# Mutations in a minibinder against ADP-ribosyl-(dinitrogen reductase) hydrolase

The target is a protein annotated as ADP-ribosyl-(dinitrogen reductase) hydrolase. Its binding site combines hydrophobic side chains on strands and loops with charged residues and accessible backbone groups.

Target sequence: MNRNQHPKHMQNLRISEAVLEKLKAKHNVMRREVEQCFENKCGLLLMDDREEHRTDPPTLWFVAPTNAGRLLKIIFIFRDGLVHLRSAYDASAEIQRLYETQAR

Starting binder, 83 residues: SQELREIEFILRIVNKTLNLILRGQFKHSDYASILQGIIDKIKNEKFKRMVREAKKFSDADIGDKFSALVILRDGLRKIDDAM

All structures are model-generated, and all effects on binding are predicted from them rather than measured.

The starting binder engages through helices 1 and 4. On helix 1, L22 lies against target L45, F76 and F78, while N15, N19 and R23 meet target L44, K41 and E39, respectively. On helix 4, F66 covers target L45, L60 and F78, and V70, R73 and D74 continue the interface. Each candidate is made from and compared with the baseline, the best design so far.

Candidate 1. The predicted binding outlook for L22Y is negative. Besides its hydrophobic packing, binder L22 makes a backbone hydrogen bond to target N12. The tyrosine variant has no reliable modelled pose, possibly because its larger, hydroxyl-bearing ring fits poorly in the space leucine occupies.

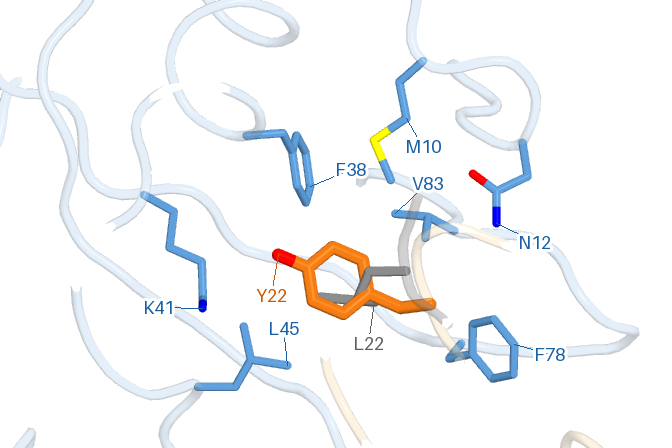
L22Y is shown with the old side chain in gray, the new one in orange, and target residues including N12, F38, L45 and F78 in blue. Dashes in these pictures mark polar contacts in a single prediction; the text follows the consensus of the predictions, so the two can differ.

Candidate 2. With F66I in place, the binder is predicted to fall far below the baseline. Binder F66 spans target L45, L60 and F78, whereas the isoleucine variant cannot be placed with confidence. Both side chains are hydrophobic, which suggests that the ring's reach and flat shape matter.

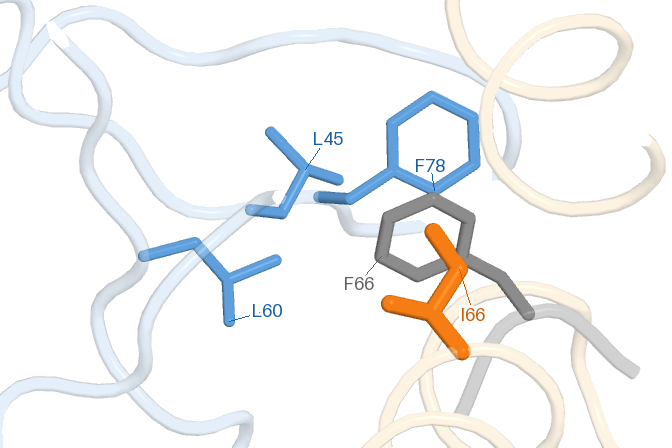
F66I is shown with target L45, L60 and F78.

Candidate 3. For G63D, predicted binding improves greatly. Glycine only grazes target F78, but aspartate rests against target R79 and D80 and hydrogen-bonds to the backbone of D80 and G81. Binder L22 also gains contact with target F38. Anchoring to this loop plausibly outweighs repulsion from the nearby negative charge of target D80. G63D is carried forward.

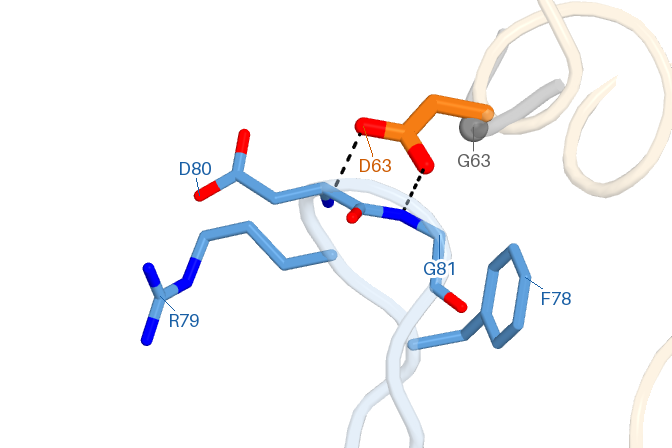
G63D is shown beside target F78, R79, D80 and G81.

Candidate 4. The outlook for F66M is weaker predicted binding. Methionine keeps the contact with target F78 but loses those with L45 and L60. A slender, flexible chain appears to cover this patch less fully than an aromatic ring.

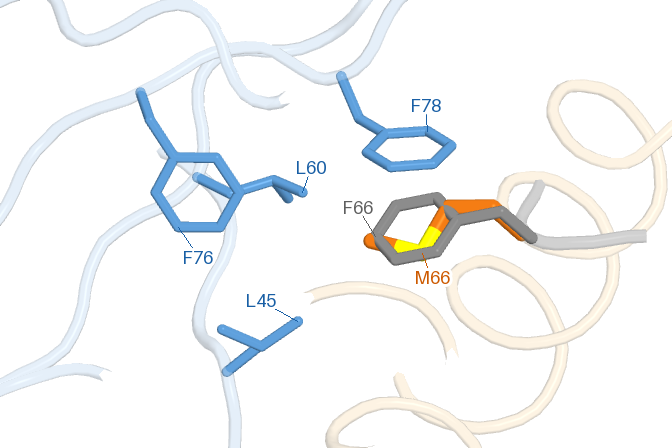
F66M is shown with target L45, L60, F76 and F78.

Candidate 5. With I62F, the binder is expected to underperform the baseline. Either side chain lies against target F78. Elsewhere, binder L22 gains contact with target F78 and binder R77 hydrogen-bonds to the backbone of target Q102, but binder L18 and V70 lose their packing against target L45 and L60, respectively. The bulkier residue may shift how the helices sit.

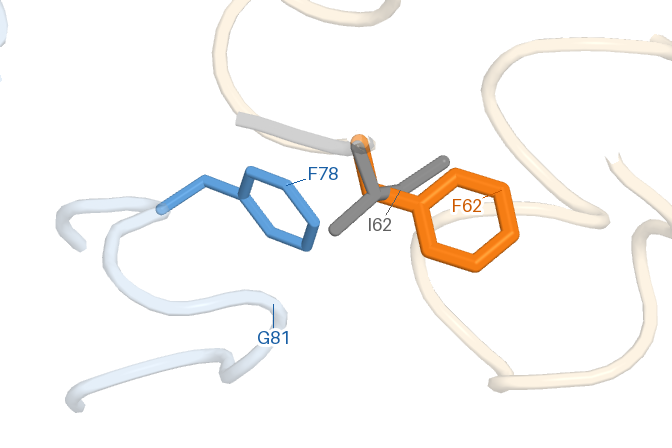
I62F is shown near target F78 and G81.

Candidate 6. In the case of L22K, predicted binding suffers greatly. In the baseline, binder L22 nestles among target F38, L45, F76 and V83, while the lysine variant yields no dependable pose. The cost of burying a charge among these nonpolar residues is a likely cause.

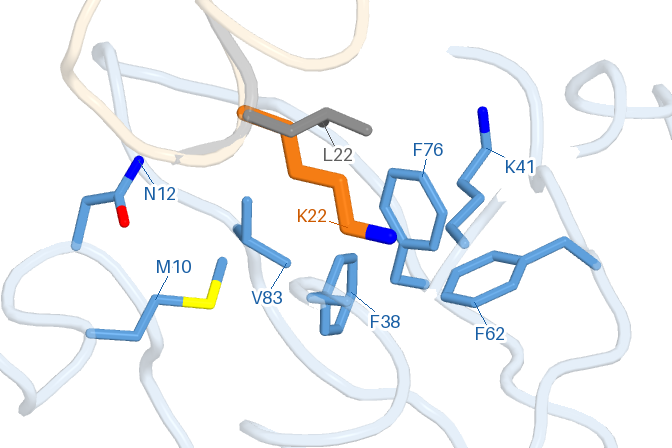
L22K is overlaid on the earlier design's pose, with target residues including N12, F38, F76 and V83.

Candidate 7. The computed outlook for N15F is strongly negative. Binder N15 hydrogen-bonds to target K41 and the backbone of G43, and rests on target L44. Phenylalanine contacts target C42, G43 and L44 but cannot make those bonds, which probably contributes to the decline. The gains and losses elsewhere match those seen with I62F.

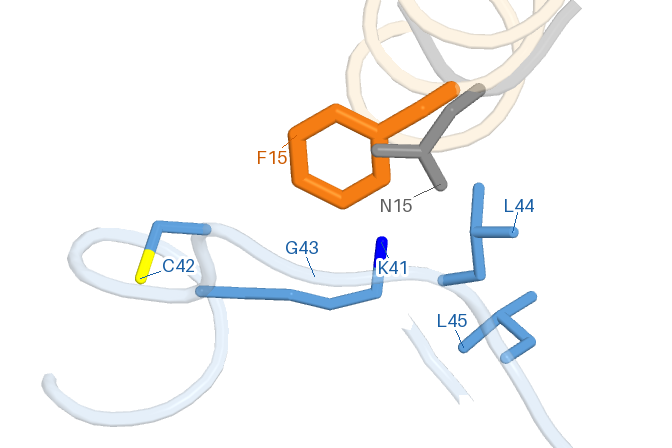
N15F is shown along target residues K41 to L45.

Candidate 8. With L22E in place, the binder is predicted to underperform the baseline by a wide margin. No trustworthy pose emerges once glutamate replaces the leucine that contacts target F38, L45, F76 and V83. Together with L22K, this suggests that the pocket disfavors charge of either sign.

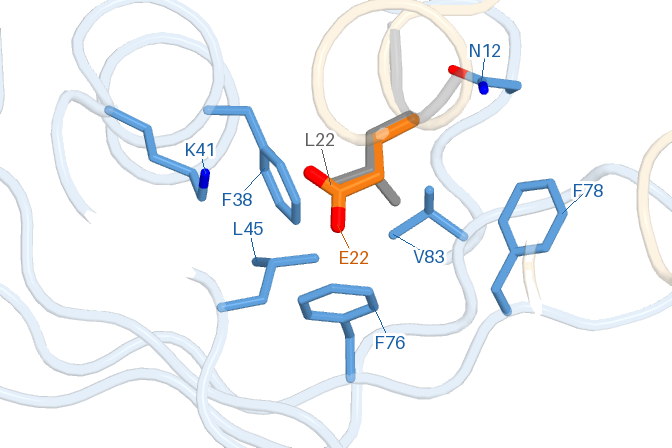
L22E is overlaid on the earlier design's pose, with target residues including F38, L45, F76 and V83.

Candidate 9. For I62N, modelled binding weakens. Binder I62 sits against the ring of target F78, which the polar asparagine hardly reaches. Read alongside I62F, the result points to a preference for a medium-sized aliphatic side chain.

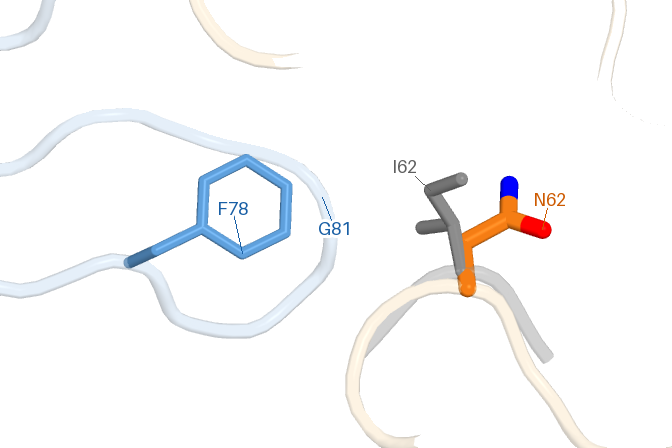
I62N is shown near target F78 and G81.

Candidate 10. The predicted outlook for D63H is strongly negative. Histidine only brushes target P57, F78, R79 and D80, and the hydrogen bonds to the backbone of target D80 and G81 disappear. Binder L22 gains contact with target F78, apparently too little to offset the lost hold on the loop.

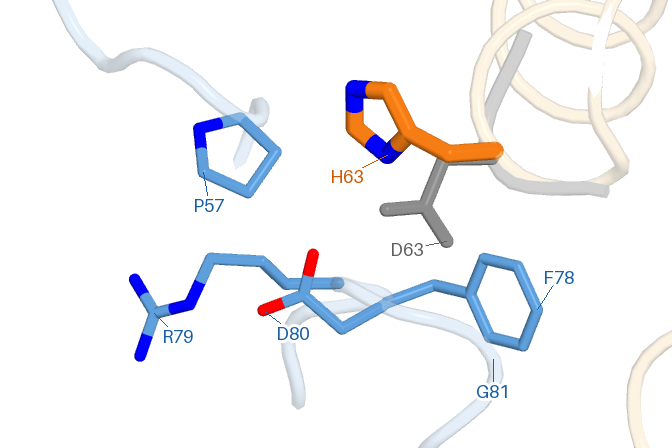
D63H is shown with target P57 and residues F78 to G81.

Candidate 11. With F66G, the binder is expected to fare far worse than the baseline. The side chain bridging target L45, L60 and F78 is removed, and the modelled complex becomes uncertain. Lost packing is a likely reason, and glycine may also destabilize helix 4.

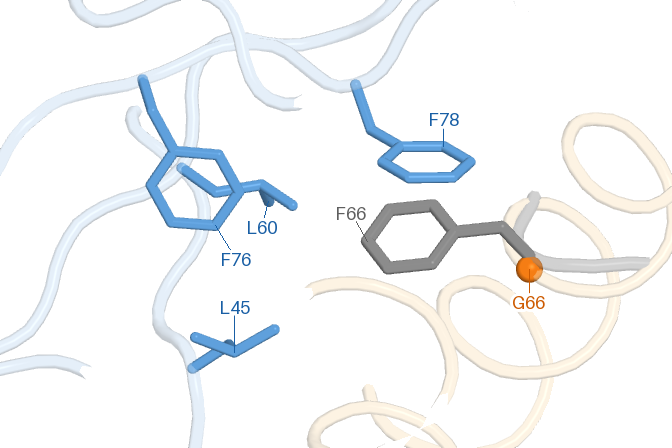
F66G is overlaid on the earlier design's pose, with target L45, L60, F76 and F78.

Candidate 12. In the case of N19Y, predicted binding drops sharply. Binder N19 hydrogen-bonds to target K41. Tyrosine instead bonds to the backbone of target F38, E39 and N40 and lies against F38, E39 and K41, while binder L22 gains contact with target F78. The lost bond may matter, but the contacts do not readily explain so large a decline.

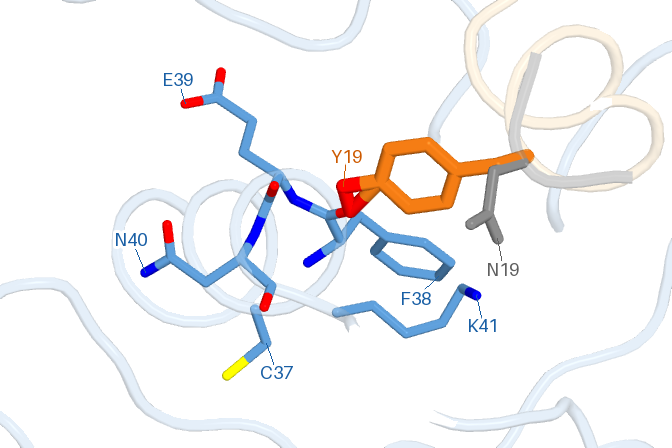
N19Y is shown along target residues C37 to K41.

Candidate 13. The computed binding outlook for E8K is roughly neutral. Either residue at this helix 1 position makes only glancing contact with target R104, so the charge reversal is probably too peripheral to matter. The baseline keeps E8.

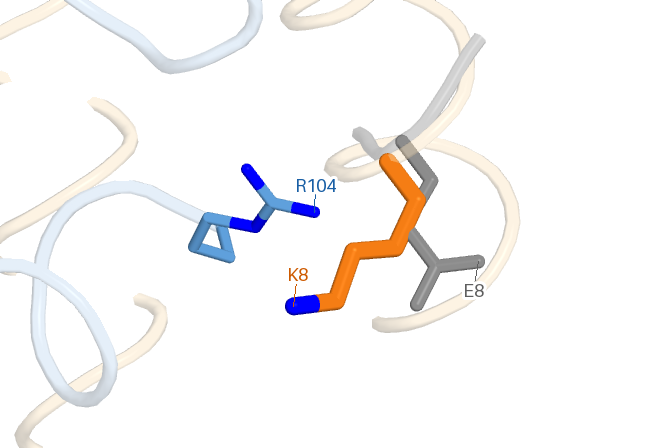
E8K is shown with target R104.

Candidate 14. With D63M in place, the binder is predicted to trail far behind the baseline. Methionine contacts target F78, R79 and D80 but forfeits aspartate's hydrogen bonds to the loop. Binder N19 and R77 gain bonds to the backbone of target K41 and Q102, respectively, and binder L22 trades target F38 for F78. Binder I62 and V70 lose their respective packing against target F78 and L60. Nonpolar contact seems a poor substitute for the polar anchor.

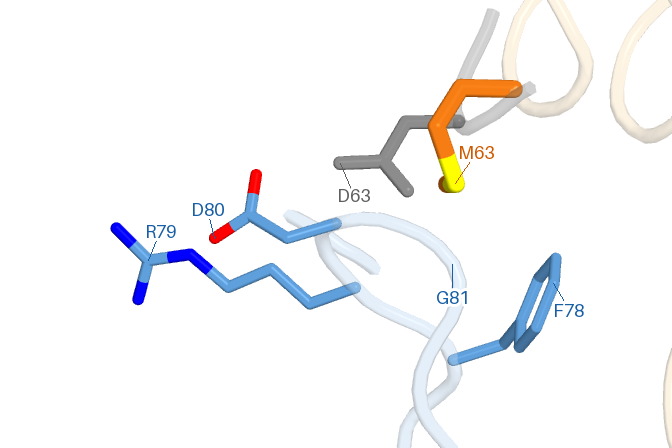
D63M is shown beside target F78, R79, D80 and G81.

Candidate 15. For R23L, predicted binding improves. Binder R23 forms a salt bridge with target E39 in the starting design, but in the baseline it merely rests against that residue. Leucine keeps this contact and adds target F38, plausibly extending the hydrophobic patch around binder L22. R23L joins G63D in the baseline.

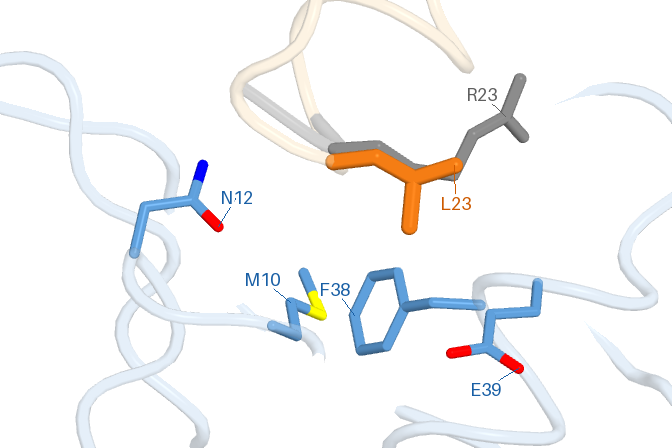
R23L is shown with target M10, N12, F38 and E39.

Candidate 16. The predicted outlook for R73Q is positive. Glutamine retains contact with target L44 and hydrogen-bonds to the backbone of target L45, as arginine does in the starting design but not in the baseline. Binder L11 and R77 also gain packing against target L44, and binder V70 against target M47. The shorter, neutral side chain may let this loop settle closer. R73Q is carried forward.

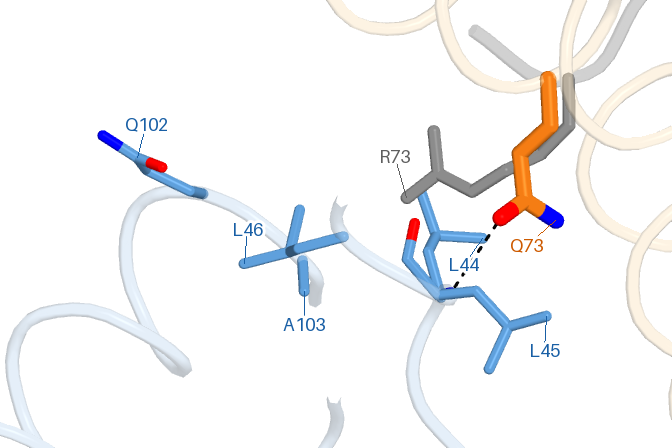
R73Q is shown with target L44, L45, L46, Q102 and A103.

Candidate 17. With D81N, the binder roughly matches the baseline in predicted binding. Near the end of helix 4, aspartate just grazes target T101. Asparagine hydrogen-bonds to the backbone of target Q102, and binder R77 also gains a bond to that residue. Such bonds may add little at an edge where water competes for them. The mutation is not kept.

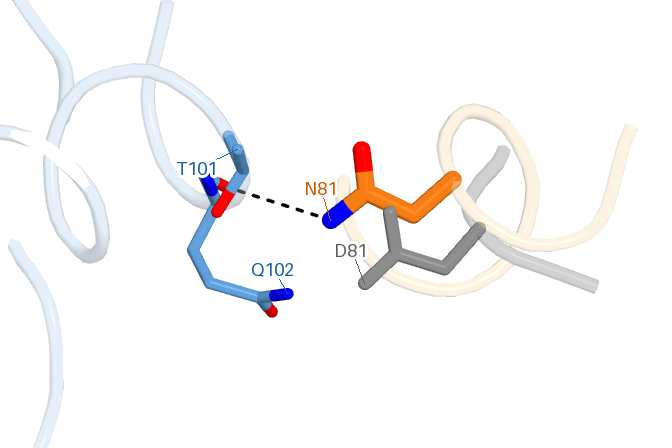
D81N is shown near target T101 and Q102.

Candidate 18. In the case of I79L, modelled binding is essentially unaffected. Neither side chain at this helix 4 position makes lasting contact with the target, and the two are similar in size and chemistry. The baseline keeps I79.

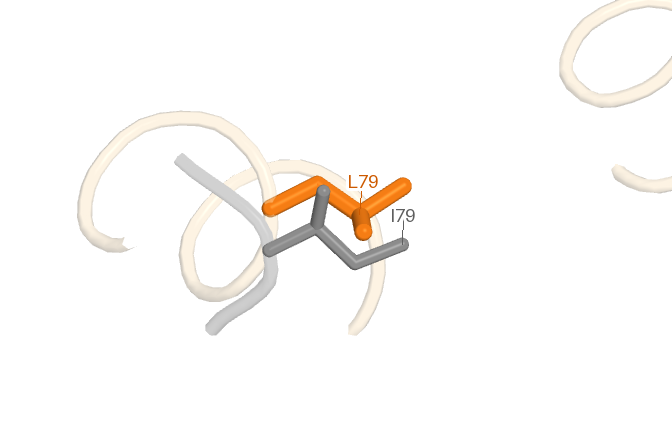
I79L is shown with no target residue close enough to be drawn.

The best design carries G63D, R23L and R73Q. Its interface is modelled with confidence, and it is predicted to bind far better than the starting binder.

Final sequence: SQELREIEFILRIVNKTLNLILLGQFKHSDYASILQGIIDKIKNEKFKRMVREAKKFSDADIDDKFSALVILQDGLRKIDDAM

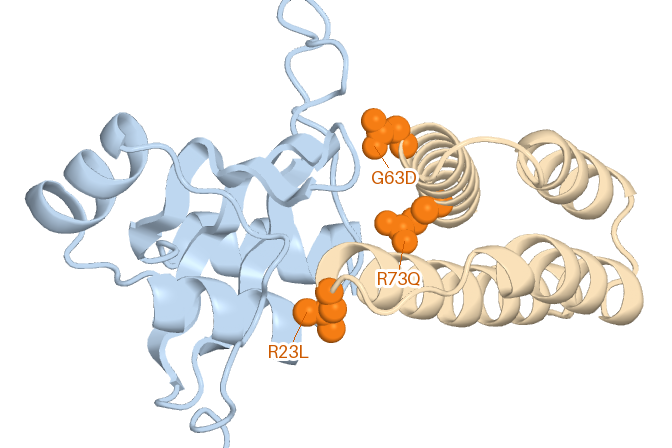
The final complex is shown with the target in pale blue, the binder in pale orange, and the side chains changed by G63D, R23L and R73Q as orange spheres.

The predictions favor a binder with a closely fitted hydrophobic center. That means leucine at position 22 against target F38, L45, F76 and V83, and phenylalanine at 66 across target L45, L60 and F78. Isoleucine at 62 adds cover on target F78, and leucine at 23 on target F38.

Around this center, they favor compact polar side chains that hydrogen-bond to the target's loops. Binder D63, the source of the largest predicted gain, engages the backbone of target D80 and G81. Binder Q73 bonds to the backbone of target L45, and binder N15 and N19 to target K41, with N15 also reaching the backbone of target C42 and G43.

The predictions disfavor charge or tyrosine at binder position 22, loss of the ring at 66, phenylalanine or asparagine at 62, and the aromatic replacements tried at 15 and 19. At 63, glycine, histidine and methionine all fall far short of aspartate. The changes tried at 8, 79 and 81 make little difference, and added contacts alone do not ensure better predicted binding.